Mutating a minibinder against a Rhizobium MarR family winged helix-turn-helix transcriptional regulator

Target sequence: MAKKNKDKKKDAKRGKLSASPADIAFEVAQVARQFRTLTSRTLSDVGLYGGQEGVMTALGEEDGLTAGAIASRLGVKPPTITRTITRMEAQGLLTRKGGDDGRQTTVWLTDDGRAKLANVETSSHTVMDAAFRDLDEKQMRKLLELLQQVSDNLETALSAEG

Starting binder: SVEDRLEALEARARRAFRRMKDPEMKARYVVFAFQLADPEVYLLLEMVEGDDDDDDDDDDDDGIDAEDRREARDVLNALERQLRALEQ

This is the structural model for those sequences.
């Protein structure tokens, strides 16, 4: 009896400490992954695969980007984007221009790709509605404020290391 | 599927993290969680997840698809090995 009660109190104390920086960081990473997973599921209903939405959004804002420019906007390495672009070209969503004489290849949305941008926007709304369901305006503003403070702290630390 | 394997790794890591008491080991689980959330991993795995798998032969069309499937398997296997190492 006493040993069980001691373990319960220790677990309760650990539960109160669950709001540690490590607990929060773990949840941030997992939320980021969960956003991507749900995005992938909603996109599959309209014939798109996860990751294509980022490329399509970038080209919708500025057509004719190089693979390197797209990769920079998405925070990934150029070889990774080249693979995605190759798949999307086979699907008829984009086309490549240039590069026959060693010049940089640029990437352009096709008419079919542009038509699917509306589906990307609808998927984004679906994901956002699901993720933030039951959070009111005050909670949303506070969450944003806190995440921005964490981001500012990280930016400061990155600058001090440089 | 590739997505099912990744979700299983996530669920397993989350359960282990919630049970973990050692702060240093919790920090290592945080590092693993960010590896699971890496956009590089997401893009690679989602690219091959959408592949039509009517052709299971690795060499049936000389395509990038076969190399991409092998790389995706290697990434998943590496992630699983990392999680096993954390659990020991």
């Amino acid at each position: 009896m006493a040993k069980k009660n001691k373990d319960k109190k220790k677990d309760a104390k650990r539960g109160k400490l669950s709001a540690s920086p490590a607990d929060i960081a773990f949840e941030v990473a997992q939320v980021a992954r969960q956003f991507r997973t749900l995005t992938s599921r909603t996109l599959s209903d309209v014939g798109l695969y996860g990751g294509q939405e980022g490329v399509m959004t970038a080209l919708g804002e500025e057509d004719g980007l190089t693979a390197g420019a797209i990769a920079s906007r998405l925070g990934v390495k150029p070889p990774t984007i080249t693979r995605t672009i190759t798949r999307m070209e086979a699907q008829g969503l984009l086309t490549r221009k240039g590069g026959d004489d060693g010049r940089q290849t640029t990437v352009w949305l096709t008419d079919d790709g542009r038509a699917k941008l509306a589906n990307v926007e609808t998927s984004s709304h679906t994901v956002m509605d699901a993720a933030f369901r039951d959070l009111d305006e005050k909670q949303m503003r506070k969450l944003l404020e806190l995440l921005q403070q964490v981001s500012d702290n990280l930016e400061t630390a990155l600058s001090a290391e440089g | 599927s590739v997505e099912d394997r990744l979700e299983a790794l996530e669920a397993r890591a989350r359960r282990a993290f919630r049970r973990m008491k050692d702060p240093e080991m919790k920090a290592r689980y945080v590092v693993f969680a960010f590896q699971l959330a890496d956009p590089e991993v997401y893009l690679l795995l989602e690219m091959v997840e959408g592949d039509d798998d009517d052709d299971d032969d690795d060499d049936d069309d000389d395509g990038i698809d076969a190399e991409d499937r092998r790389e995706a398997r290697d990434v998943l296997n590496a992630l699983e090995r990392q999680l096993r190492a954390l659990e020991q």

All structures and binding effects described here were predicted by computer, not measured at the bench.

1. The first candidate changed binder Ala13 to Leu and Asp65 to Glu, and predicted binding was essentially unchanged. In helix 1, leucine packed against target Phe26, which alanine had only grazed, but neighbouring binder Arg14 stopped packing on target Phe26 and Gln30. Gain and loss may have cancelled. Position 65, in helix 4, made no lasting contact either way. The starting design remained the current lead.

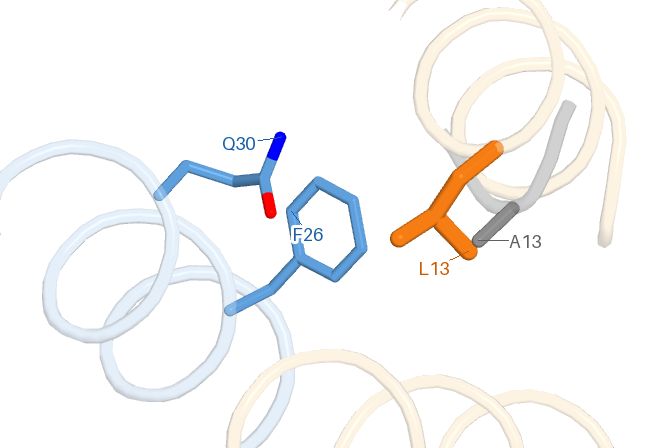
Ala13 to Leu beside target Phe26 and Gln30, with the old side chain gray, the new one orange and target residues blue. The close-ups each come from a single predicted structure, whose polar contacts are dashed; the text goes by what most predictions agree on, which may be fewer bonds.

2. With Glu10 to Pro, Ala37 to Gly, Leu44 to Phe and Asp68 to Ser, the candidate ranked far worse. Binder Glu10 had hydrogen-bonded to target Gln30 and formed a salt bridge with target Arg33; proline merely rested against Arg33. Gly37 lost the packing on target Ala29, and Ser68 lost a salt bridge to target Arg83, although Phe44 now leaned on that arginine. Proline and glycine both tend to destabilize helices, which may have compounded these losses.

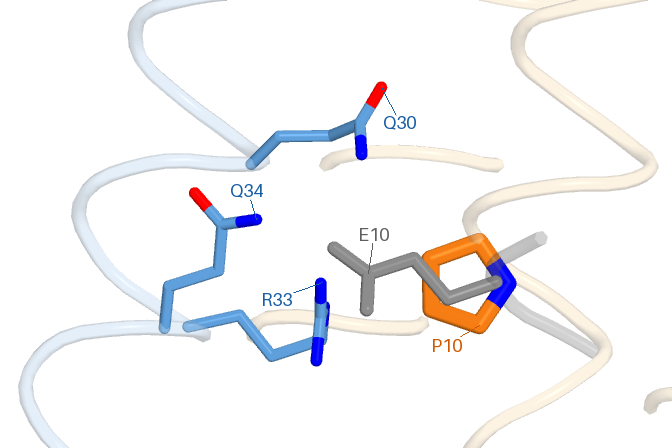
Glu10 to Pro, with target Gln30, Arg33 and Gln34.

3. Changing Leu6 to Lys and Tyr42 to Lys made the binder much less likely to bind, by the model. It could no longer be placed reliably on the target. In the current lead, Leu6 lay against target Arg33, while Tyr42 in helix 3 packed on target Arg36 and Gly50 and hydrogen-bonded to the backbone of target Arg36 and Gly51. Both mutations put positive charge where an arginine had been the partner, so repulsion is a plausible cause.

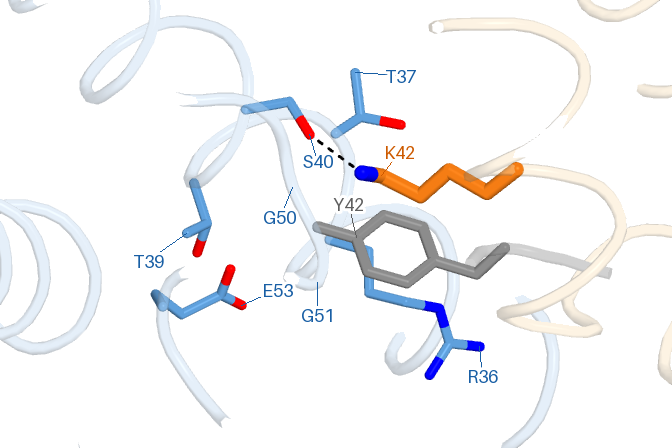
Tyr42 to Lys, with target Arg36, Gly50, Gly51 and nearby residues.

4. Phe17 to Met together with Leu43 to Ala reduced predicted binding. Met17 held on to target Phe26 but not target Asp23. Binder Leu43 had nestled against target Gly51, Val76 and Thr80, whereas alanine scarcely reached Thr80. Binder Glu40 and Tyr42 also lost contacts nearby. This largely nonpolar patch probably needs a longer side chain, though the mutation at 17 may share the blame.

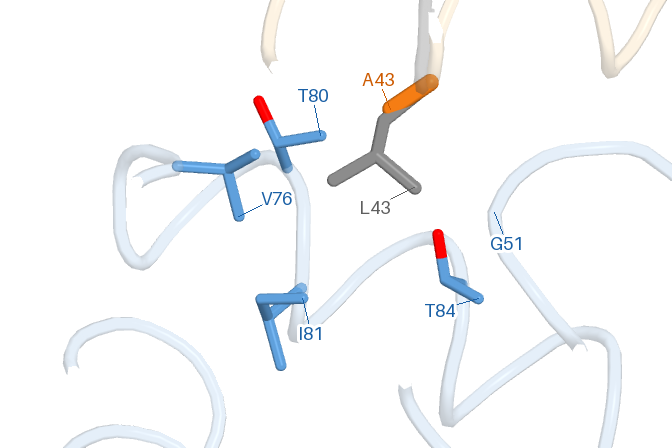
Leu43 to Ala, with target Gly51, Val76, Thr80, Ile81 and Thr84.

5. The next candidate combined Asp38 to Asn, Glu40 to Ile, Glu46 to Leu and Glu71 to Trp, and it ranked far worse. No trustworthy bound arrangement emerged. Binder Glu40 had hydrogen-bonded to target Thr80 and the backbone of target Lys77, Glu46 to target Ser40, and Glu71 had paired with target Arg83. Hydrophobic replacements cannot reproduce those bonds. Asp38, in a loop, had made little contact, but removing four acids also likely weakened attraction to this arginine-rich surface.

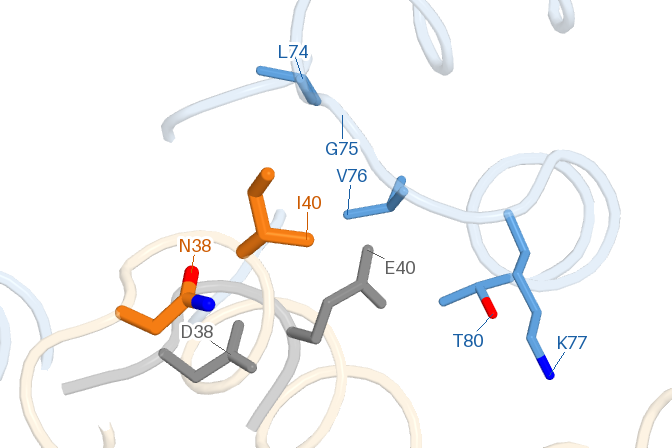
Glu40 to Ile and Asp38 to Asn, near target Val76, Lys77 and Thr80.

6. After Tyr42 to Gln, Glu46 to Thr, Gly50 to Val and Glu71 to Asp, the binder was less likely to bind, by the model. Gln42 still packed on target Arg36, but traded tyrosine's backbone hydrogen bonds for one to target Thr37. Thr46 lost the bond to target Ser40, and Val50 lost glycine's backbone bond to target Tyr49. Asp71 kept its charge but not the salt bridge to target Arg83, suggesting that reach matters there too.

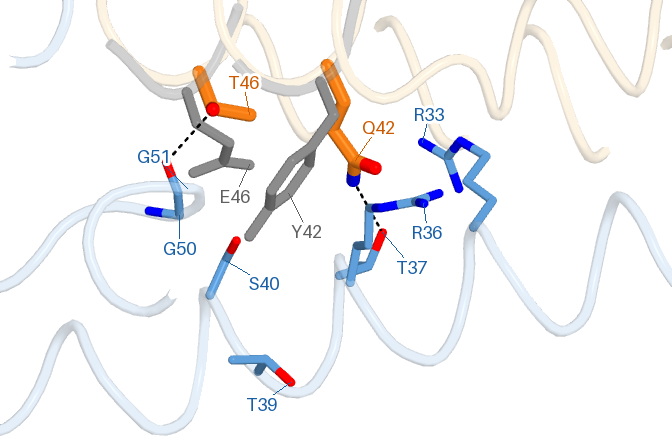
Tyr42 to Gln and Glu46 to Thr, around target Arg36, Thr37, Ser40 and Gly50.

7. Pro39 to Leu and Met47 to Asp sharply reduced predicted binding. The model found no dependable way to seat this candidate. Binder Pro39 had packed against target Arg36 and Val76 at the start of helix 3, a place that suits proline's rigid ring, and Met47 had lain along target Arg83. Leucine may have disturbed the helix start, or aspartate may have been too short to replace methionine's packing.

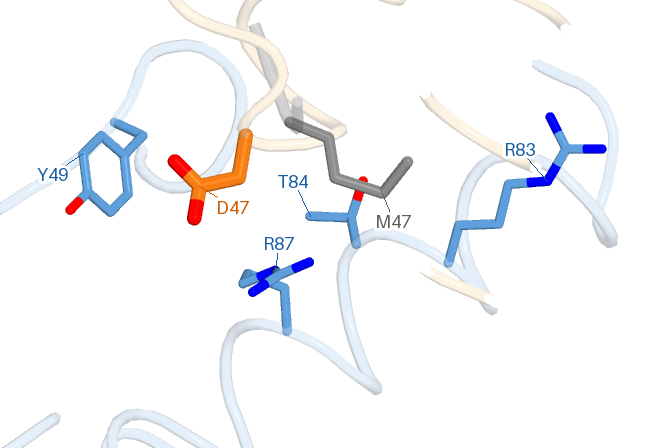
Met47 to Asp, overlaid on the earlier design's pose, with target Tyr49, Arg83, Thr84 and Arg87.

8. A candidate carrying Arg14 to Thr and Glu40 to Tyr ranked far worse. Thr14 still touched target Phe26, but gave up the packing on target Gln30 and a salt bridge to target Glu27. Tyr40 made no lasting contact where glutamate had engaged target Val76, Lys77 and Thr80. The ring probably fitted poorly at a site where a carboxylate had accepted hydrogen bonds.

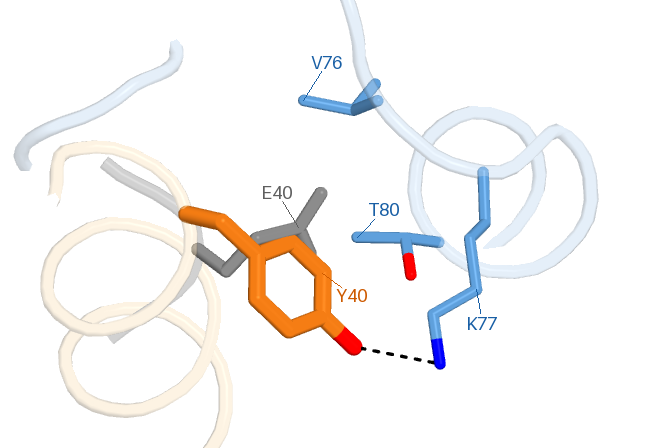
Glu40 to Tyr, with target Val76, Lys77 and Thr80.

9. Glu7 to Arg plus Ala37 to Leu left the binder far less likely to bind, by the model. At binder position 7, a salt bridge with target Arg41 became a close encounter between positive charges. Leu37, in helix 2, kept the backbone hydrogen bond to target Arg36 and packed on target Ala32 and Arg33 instead of Ala29. Charge reversal is the more obvious explanation, but leucine's bulk may have contributed.

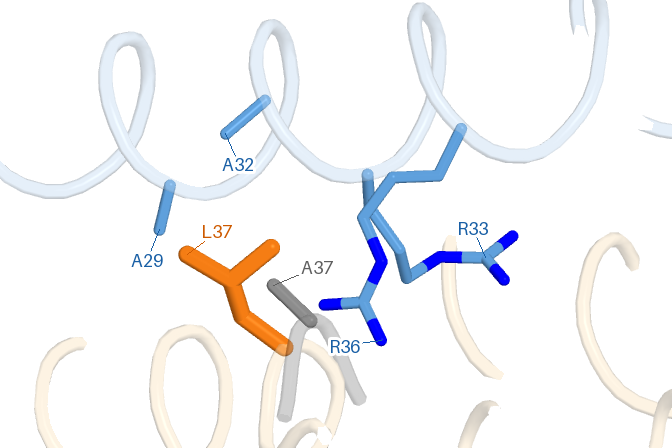
Ala37 to Leu, with target Ala29, Ala32, Arg33 and Arg36.

10. When Glu40 to Arg was paired with Glu71 to Leu, predicted binding was greatly reduced. The binder's position became too uncertain to read contacts from. Arginine cannot accept hydrogen bonds as Glu40 had, and would bring positive charge toward target Lys77. Leucine could not replace the salt bridge to target Arg83. Either could account for the drop.

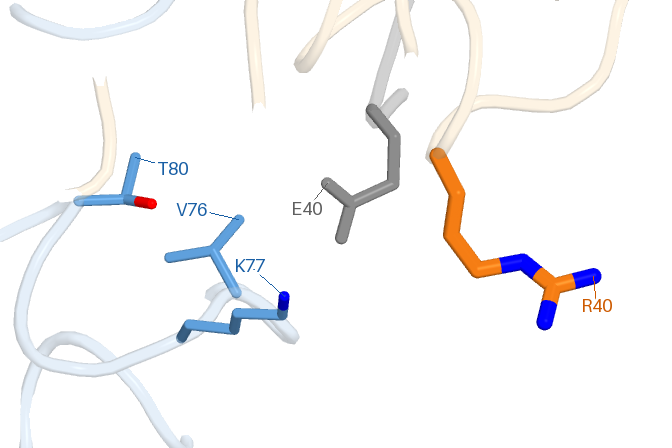
Glu40 to Arg, with target Val76, Lys77 and Thr80.

11. Ala33 to Gln and Glu40 to His gave a candidate that ranked far worse. Binder Gln33 spread from target Phe26 onto Ala29 and Gln30, while binder Arg14 lost its packing on that Gln30, perhaps through crowding. His40 stayed against target Val76 and Lys77 but lost the hydrogen bonds to the target Lys77 backbone and Thr80. The added packing apparently did not compensate.

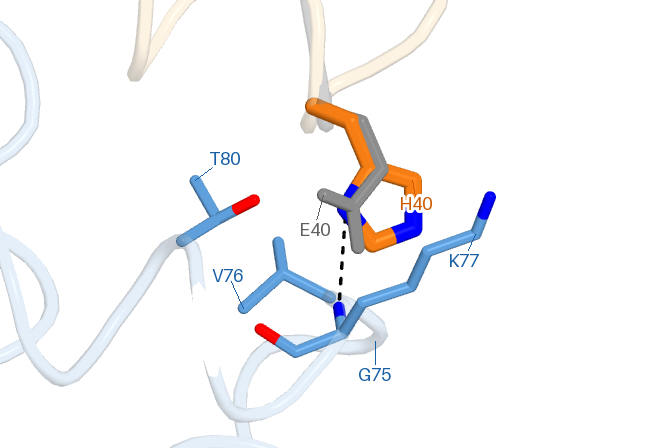
Glu40 to His, with target Gly75, Val76, Lys77 and Thr80.

12. With Glu3 to Asp, Asp38 to Asn, Glu40 to Gln and Tyr42 to Glu, predicted binding was again much reduced. The shorter Asp3 lost the salt bridge to target Arg41, and Asn38 stayed peripheral. Gln40 preserved glutamate's hydrogen bonds, though without its charge. Glu42 gained a salt bridge to target Arg36, but lost tyrosine's backbone bonds and sat near the like-charged target Glu53. Binder Glu46 also let go of target Ser40. Adding an acid beside an arginine was not enough here.

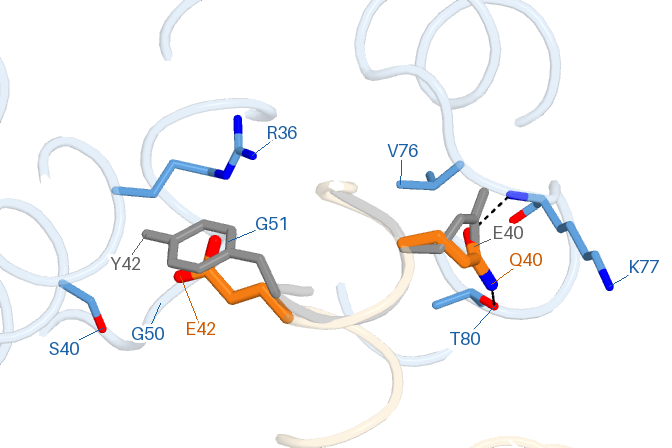
Glu40 to Gln and Tyr42 to Glu, with target Arg36, Ser40, Lys77, Thr80 and their neighbours.

13. Glu10 to Asp and Leu43 to Met improved predicted binding. Asp10 retained the hydrogen bond to target Gln30 and the salt bridge to target Arg33. Met43 kept target Gly51 and Val76 and, in place of Thr80, reached target Leu74, Ile81 and Thr84. Binder Tyr42 also gained a hydrogen bond to target Glu53, and binder Phe17 touched target Ala22. Flexible methionine probably filled the nonpolar patch better, although it was never tested alone. This candidate became the current lead.

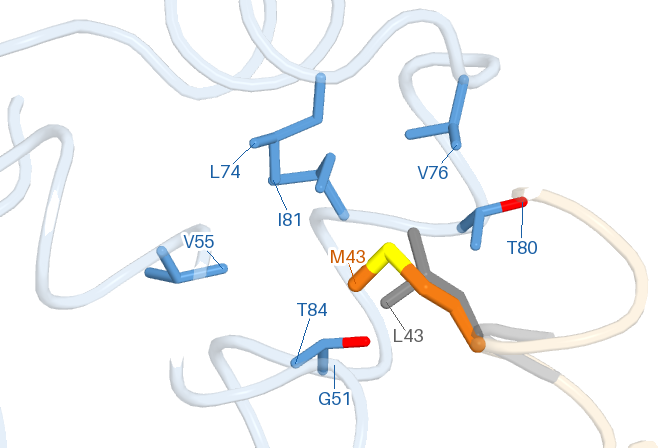
Leu43 to Met, among target residues including Gly51, Leu74, Val76, Ile81 and Thr84.

14. Tyr29 to Leu and Gly50 to Ala, made on the new lead, ranked about the same. Binder position 29 only brushed target Phe26 with either side chain. Ala50 packed on target Tyr49, which glycine had hardly touched in this lead, but that brought no clear net gain. Neither mutation was kept.

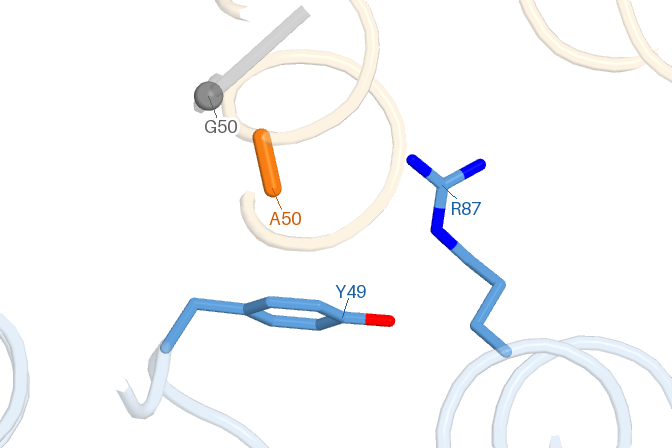
Gly50 to Ala, with target Tyr49 and Arg87.

15. Met47 to Glu, Gly50 to Ala, Asp65 to Asn and Asp68 to Ala made the binder more likely to bind, by the model. Glu47 kept methionine's packing on target Arg83 and replaced a backbone hydrogen bond to target Arg87 with a salt bridge. Ala50 packed on target Tyr49 and Arg87, Asn65 grazed Arg87, and Ala68 exchanged a salt bridge to Arg83 for packing. Binder Asp53 gained a hydrogen bond to target Tyr49, while binder Tyr42 lost touch with target Gly51. Glutamate's combination of length and charge may have helped, as the shorter aspartate in candidate 7 could pack less, but no mutation was isolated. All four were kept.

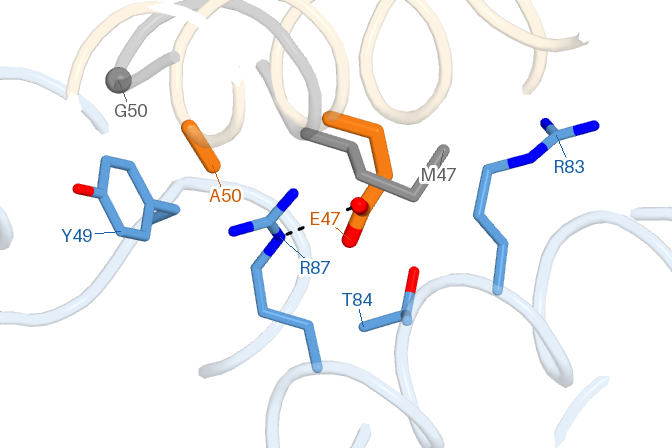
Met47 to Glu and Gly50 to Ala, with target Tyr49, Arg83, Thr84 and Arg87.

Candidate 15 was the best overall. It carried Asp10 and Met43 from candidate 13, ranked better than the starting design and had a confidently predicted interface.

Final binder: SVEDRLEALDARARRAFRRMKDPEMKARYVVFAFQLADPEVYMLLEEVEADDDDDDDDDDDDGINAEARREARDVLNALERQLRALEQ

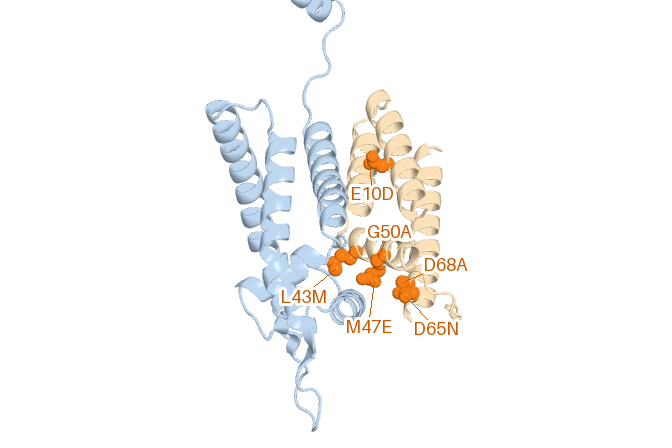
The final complex, with the target pale blue, the binder pale orange and side chains that differ from the start as orange spheres.

Mutations always came in groups, so preferences at single positions are inferences. The predictions favor acidic binder residues facing the target's arginines: Glu3 at Arg41, Glu7 and Asp10 at Arg33, Glu47 and Asp54 at Arg87, and Glu71 at Arg83. In binder helix 3, they favor Pro39, hydrogen bonding from Glu40, Tyr42 and Glu46, and a long nonpolar side chain such as methionine at 43. Binder Phe17, Val30, Ala33 and Phe34 supplied packing around target Phe26 and Ala29, and alanine suited binder positions 37 and 50.

The predictions argue against new positive charges near the target's basic residues, proline or glycine substitutions within helices, and shortening binder residues 3, 43, 46 or 71. Every candidate that replaced binder Glu40 or Tyr42 ranked worse, so those are the first residues to preserve.